The starting design is a 118-residue nanobody (VHH) that sits on a largely loop-built surface of its target, the general stress protein FMN-binding split barrel domain-containing protein from Frigidibacter. All structures and binding outcomes described here are computational predictions, not measurements.

Target sequence: MSLRQNLRDDPKATLFAAMGDTRSGMLGIEGSGQHLQPMTHYPDIEKGEIWFLSSRQTDLVRAIGQGARAHFVFINQDHDLHACMAGAIIQIYDDAKIDEIWSPVAAAWFPEGRQDPDLIALRLTLQEASIWASTESSVRFGIEILRSNISEDHQPDVGDHIIFEFNS

Starting design: QVQLQESGGGLVQAGGSLRLSCAASGTISIIGRIGWYRQAPGKERELVAGIYDDGSTFYADSVKSRFTISRDNAKNTVYLQMNSLKPEDTAVYYCAARSKYIVGLFYWGQGTQVTVSS

Numbering is sequential along each chain rather than by an antibody scheme, and residues belong to the binder unless marked as the target's. Arg33 in CDR1 and Arg98 in CDR3 form salt bridges with an acidic target loop carrying Glu112, Asp116 and Asp118. In CDR2, Tyr52 and Phe58 rest against the same loop, while Asp53 and Asp54 pair with target Arg62. CDR3 also makes backbone hydrogen bonds to target Gln57 and Asp59 and lays nonpolar side chains along target Trp109 to Pro111. Each mutant is compared with its parent, the best design so far.

The first mutant combines Tyr52His, Arg98Leu and Lys100Gln, and predicted affinity falls sharply. In the parent, Tyr52 hydrogen-bonds to target Asp118, Arg98 engages the acidic loop, and Lys100 pairs its backbone with that of target Asp59. The mutant cannot be placed reliably, so its contacts are unknown. Putting neutral leucine among carboxylates is a plausible cost, though the mutations are not separated.

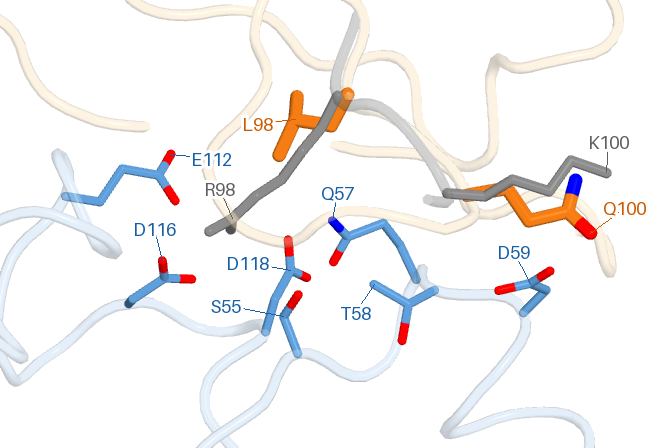
Arg98Leu and Lys100Gln, overlaid on the parent's pose near target Gln57, Asp59, Glu112, Asp116 and Asp118, with old side chains gray, new ones orange and target residues blue. Throughout, dashed lines are the polar contacts of just the one model drawn; only those that persist from model to model count as bonds in the text.

With Ser99Asn, Gly104Pro and Leu105Thr, all in CDR3, the modelled interaction gets much weaker. The parent's Ser99 makes a backbone hydrogen bond to target Gln57, Gly104 grazes target Trp109 and Pro111, and Leu105 has no lasting contact. No dependable binding mode emerges, perhaps because the loop's shape changes.

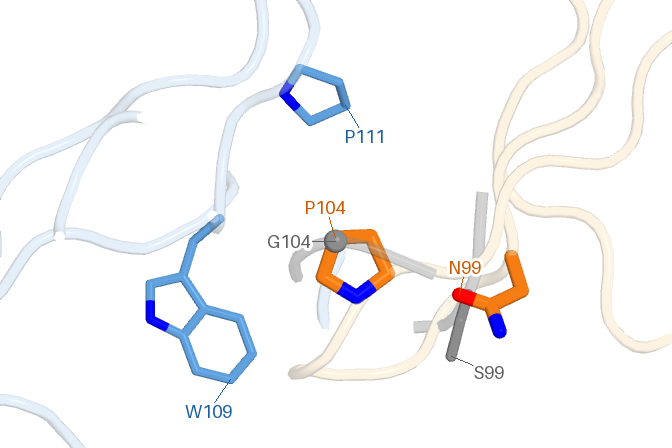
Gly104Pro and Ser99Asn, shown with target Trp109 and Pro111.

Asp54Glu, Ser56Lys and Arg98Tyr together cause the modelled interface to deteriorate severely. In the parent, Asp54 pairs with target Arg62 and Ser56 hydrogen-bonds to target Arg56. The mutant's placement is uncertain, but Lys56 could bring like charges together, and Tyr98 cannot supply the arginine's salt bridges.

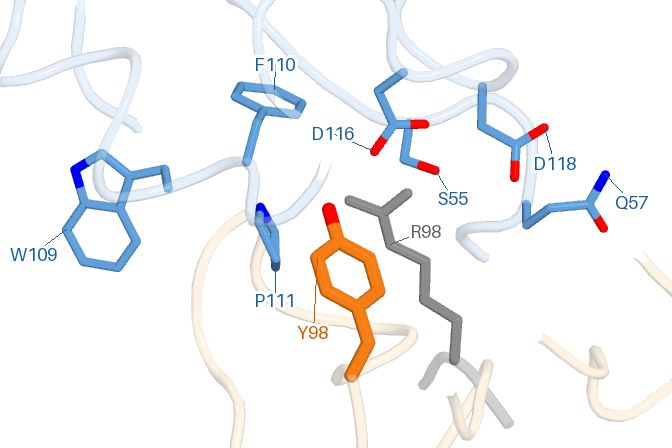
Arg98Tyr, shown with target Gln57, Trp109, Asp116 and Asp118.

Lys100Gln alone lowers predicted affinity. The parent's contact here, with target Asp59, runs through the backbone, which glutamine could also offer. The lysine's charge may help near that aspartate, but the mutant is too poorly positioned to tell.

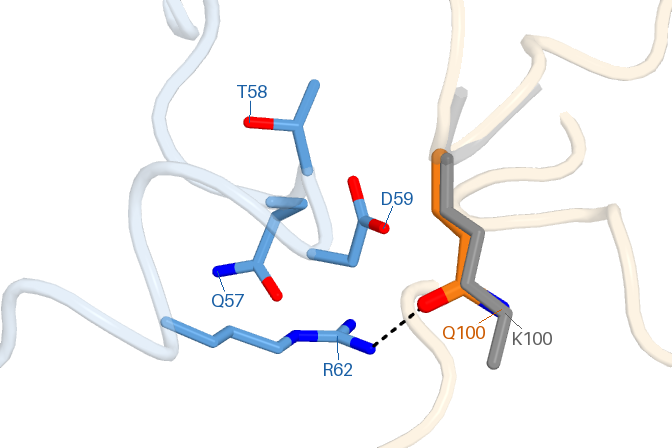
Lys100Gln near target Gln57, Thr58, Asp59 and Arg62.

Phe58Ile, in CDR2, makes the modelled interaction stronger. Both side chains lie against target Pro117, and the smaller, branched isoleucine may fit that ring more comfortably. Elsewhere, Gly104 gains a backbone-to-backbone hydrogen bond with target Trp109. This mutant becomes the parent.

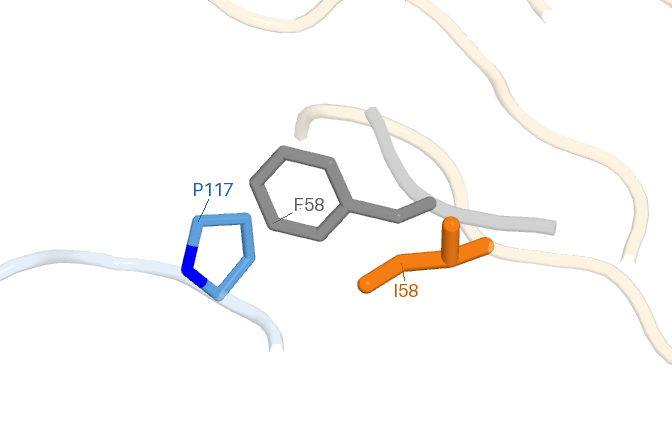
Phe58Ile beside target Pro117.

When Gly104Pro is introduced alone, predicted affinity falls steeply. Proline lacks an amide hydrogen and restricts the backbone, so in this parent it may disturb the conformation that lets Gly104 bond to target Trp109. No trustworthy pose is available to check this.

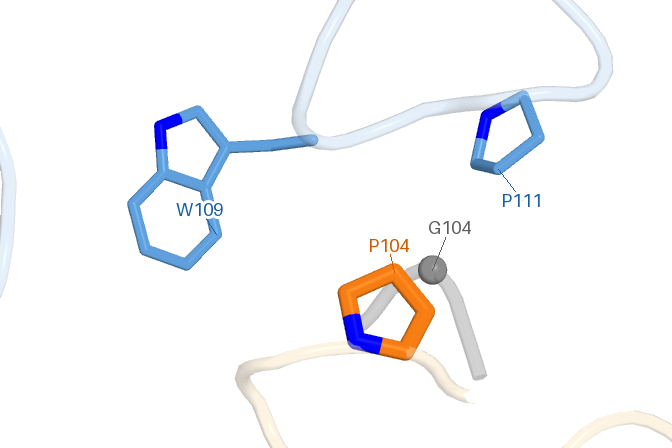
Gly104Pro beside target Trp109 and Pro111.

A mutant carrying Ser99Leu, Gly104Pro and Phe106Tyr has a far weaker modelled interaction. The original residues contact target Gln57, Trp109 and Glu112, respectively, and the new contacts cannot be assigned. Since Gly104Pro alone is enough for such a loss, little can be concluded about the other mutations.

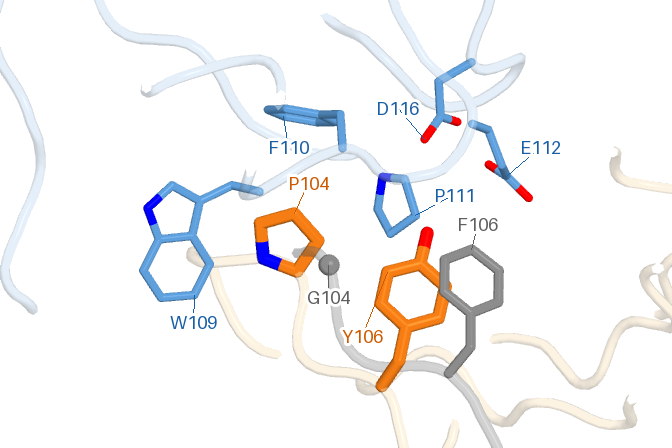
Phe106Tyr and Gly104Pro along target Trp109 to Glu112.

Combining Ile34Val, Ser99Thr and Gly104Pro also lowers predicted affinity greatly. Ile34 in CDR1 has no persistent contact with the target, and threonine could in principle keep the backbone bond of Ser99. The complex is again ill defined, with the proline the likeliest cause.

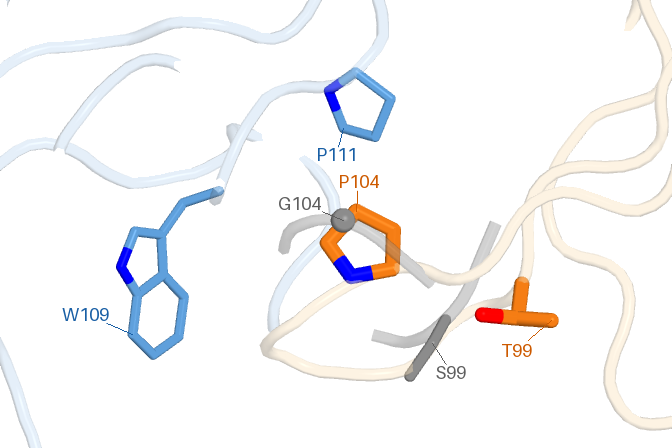
Gly104Pro and Ser99Thr, shown with target Trp109 and Pro111.

With Arg98Lys, Ser99Leu and Phe106Tyr, the modelled interface improves. Lys98 keeps the salt bridges to target Asp116 and Asp118, gives up the one to target Glu112, and adds a hydrogen bond to target Ser55. Tyr106 lies on target Pro111 and Glu112 and hydrogen-bonds to the latter, presumably through its new hydroxyl, so the glutamate gains a different partner. Leu99 preserves the backbone bond to target Gln57. Nearby, Lys100 now packs against target Asp59, while Gly104 loses its bond to target Trp109. This comparison cannot divide the credit, and all three mutations are carried forward.

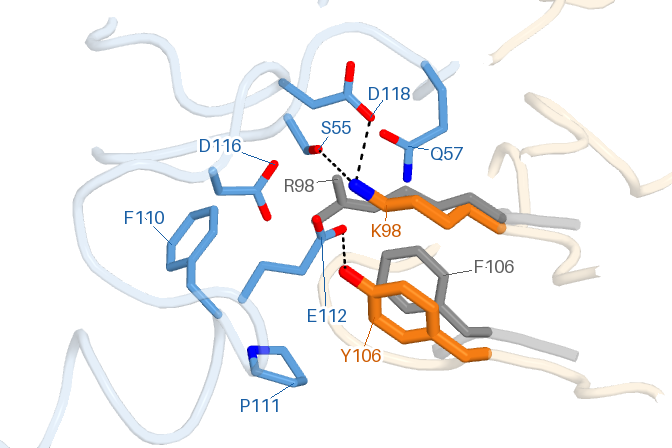
Arg98Lys and Phe106Tyr among target Ser55, Pro111, Glu112, Asp116 and Asp118.

Asp53Ser, Lys98Arg and Tyr106His weaken the modelled interaction. Neutral Ser53 loses the salt bridge to target Arg62 and scarcely reaches it. Arg98 regains target Glu112 at the expense of target Ser55, and His106 keeps the hydrogen bond to that glutamate but no longer covers target Pro111. Any of these losses could contribute.

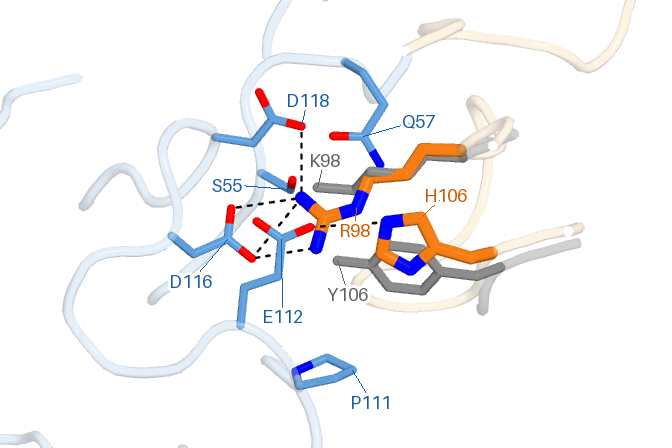
Lys98Arg and Tyr106His among target Ser55, Pro111, Glu112, Asp116 and Asp118.

For the mutant with Ser56Gly, Ile58Arg and Tyr106Asn, predicted affinity falls. Gly56 gives up a marginal contact with target Arg56, and Arg58, though still against target Pro117, brings a positive charge close to that same arginine. Asn106 only brushes target Glu112. Charge repulsion and lost aromatic packing probably outweigh the new bonds from Lys98 to target Glu112 and from Gly104 to target Trp109.

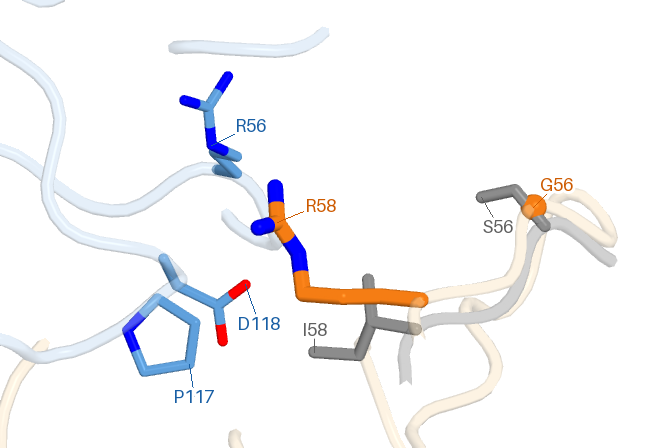
Ile58Arg and Ser56Gly near target Arg56, Pro117 and Asp118.

Gly32Val, in CDR1, makes the modelled interface deteriorate markedly. The glycine sits just within reach of target Gln57 and Arg62, and the mutant finds no convincing pose. There may be too little room for a side chain, or the loop may need glycine's backbone freedom.

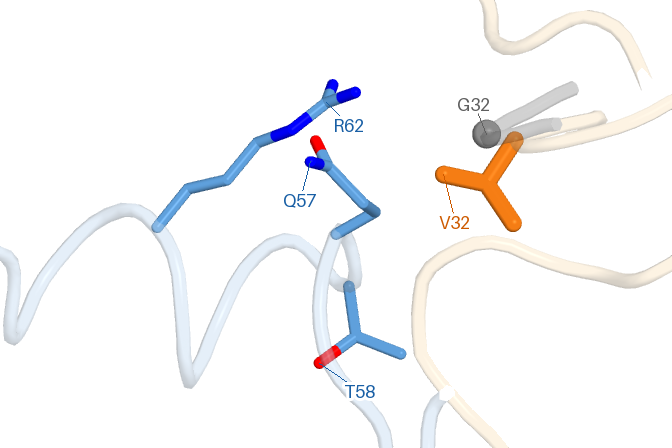
Gly32Val near target Gln57, Thr58 and Arg62.

Asp53Glu leaves predicted affinity essentially unchanged. The longer side chain maintains the salt bridge to target Arg62 but also approaches the like-charged target Asp59. Either acid appears to serve here, and the parent keeps Asp53.

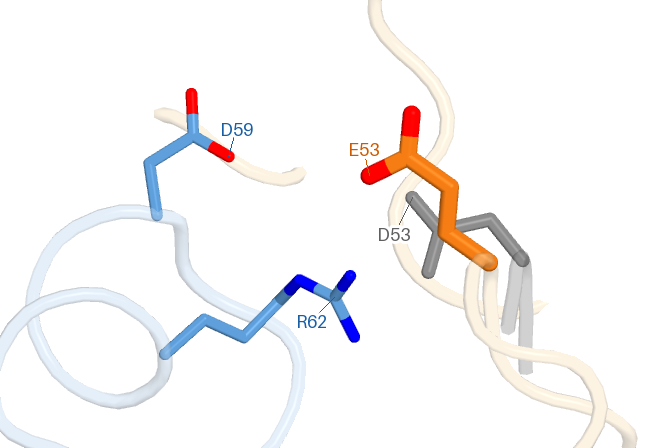
Asp53Glu, shown with target Asp59 and Arg62.

With Gly32Ser, the modelled interaction gets much weaker. Serine presses on target Gln57, which glycine hardly touches, and Leu99 loses its backbone bond to that residue. Asp54 and Tyr106 stop packing against target Arg62 and Glu112, respectively, and Lys100 comes close to the positive target Arg62. A new salt bridge from Lys98 to target Glu112 does not compensate. Even a small side chain at position 32 seems to unsettle its neighbours.

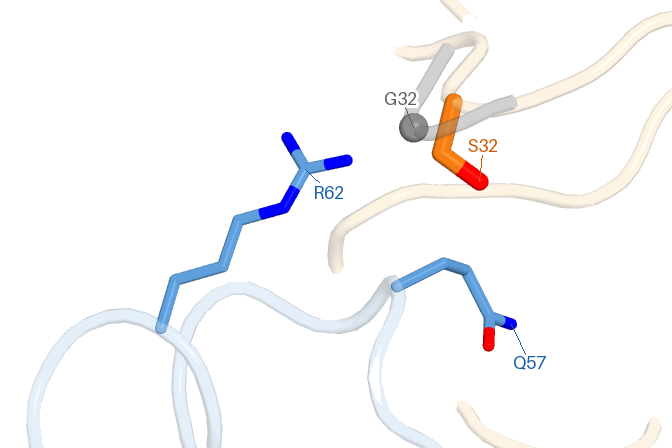
Gly32Ser near target Gln57 and Arg62.

The single reversion Lys98Arg sharply lowers predicted affinity. Arginine adds a salt bridge to target Glu112, and the bond between Gly104 and target Trp109 returns. However, the hydrogen bond to target Ser55 disappears, as does the packing of Asp54 against target Arg62. This isolates a preference for lysine in this parent, possibly because its compact charged tip fits the site better than a broad guanidinium group.

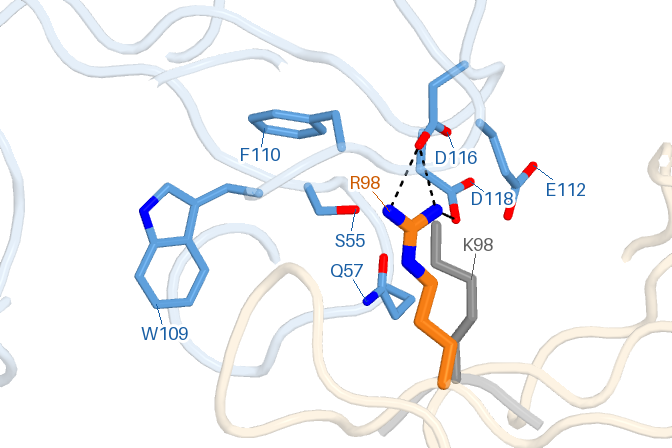
Lys98Arg among target Ser55, Gln57, Glu112, Asp116 and Asp118.

After Lys100His, the modelled interface deteriorates substantially. Histidine retains the backbone bond and packing with target Asp59 and even adds a hydrogen bond, while Asp54 loses its packing against target Arg62. These contacts do not readily explain so large a loss. As with Lys100Gln, removing a positive charge near the aspartate may matter.

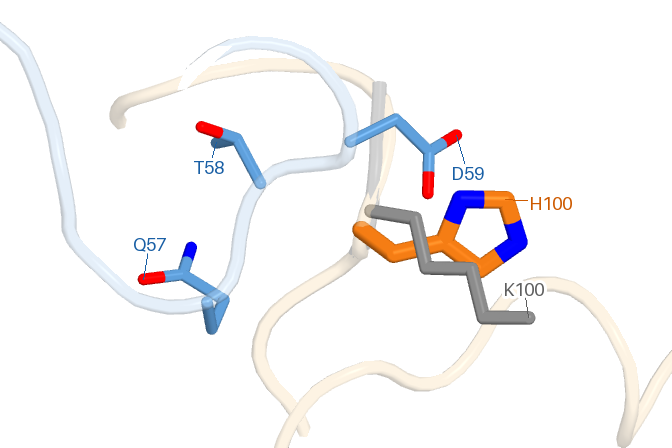
Lys100His near target Gln57, Thr58 and Asp59.

Val103Ile, Gly104Pro and Leu105Thr are introduced together, and predicted affinity rises. Val103 contacts target Ser54, Ser55, Trp109 and Phe110, whereas Ile103 keeps only the tryptophan. Pro104 now rests against target Trp109 and Pro111, and the unchanged Ile102 gains packing with target Gln37, Pro38 and Thr58. Thr105, like the leucine, makes no steady contact. The CDR3 tip appears to settle differently, letting proline's nonpolar ring meet the target's rings. Because every earlier mutant with Pro104 fares much worse, including one with Thr105, its acceptance here may depend on Ile103, on the mutations already in the parent, or on both. All three mutations are kept.

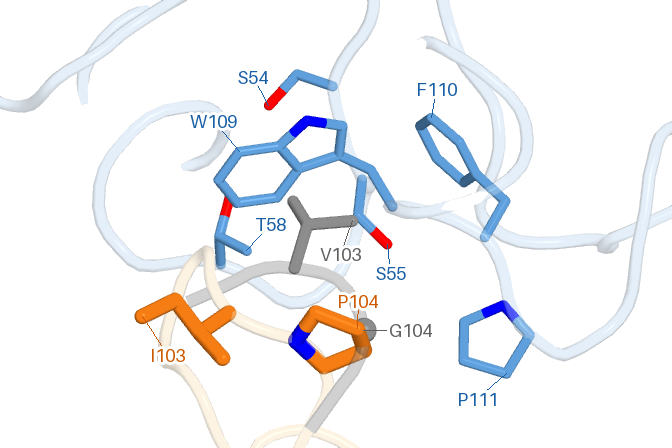
Val103Ile and Gly104Pro near target Ser54, Ser55, Trp109, Phe110 and Pro111.

This last mutant is the best design overall, carrying Phe58Ile, Arg98Lys, Ser99Leu, Val103Ile, Gly104Pro, Leu105Thr and Phe106Tyr. Its predicted affinity is far above that of the starting design, although confidence in its modelled interface is only moderate.

Final design: QVQLQESGGGLVQAGGSLRLSCAASGTISIIGRIGWYRQAPGKERELVAGIYDDGSTIYADSVKSRFTISRDNAKNTVYLQMNSLKPEDTAVYYCAAKLKYIIPTYYWGQGTQVTVSS

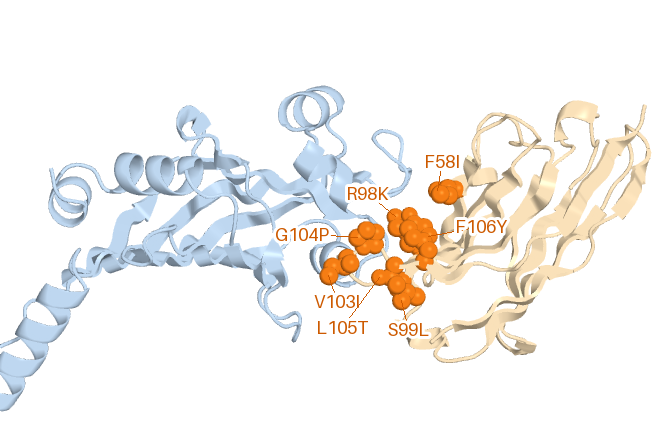
The final complex, with the target pale blue, the binder pale orange and side chains that differ from the start as orange spheres.

The predictions favor a binder that meets the target's acidic loop with positive charges and hydrogen-bond donors: Arg33, Tyr37 and Tyr106 at target Glu112, Arg33 and Tyr52 at target Asp118, and lysine in preference to arginine at position 98, reaching target Ser55, Asp116 and Asp118. Beside this, they favor an acid at position 53 facing target Arg62, Lys100 against target Asp59, and an intact backbone bond from position 99 to target Gln57. Nonpolar side chains complete the modelled interface, with Leu47 and Ile58 on target Pro117, Ile102 on target Gln37, Pro38 and Thr58, and Ile103 and Pro104 on target Trp109.

The predictions disfavor replacing Gly32 with a larger residue or removing the charge of Lys100. On the weaker evidence of combined mutations, they also argue against a neutral residue at 98, positive charges at 56 or 58 near target Arg56, and smaller side chains at 106. Proline at 104 is favored only in the company of the final design's other mutations, and should not be expected to help on its own.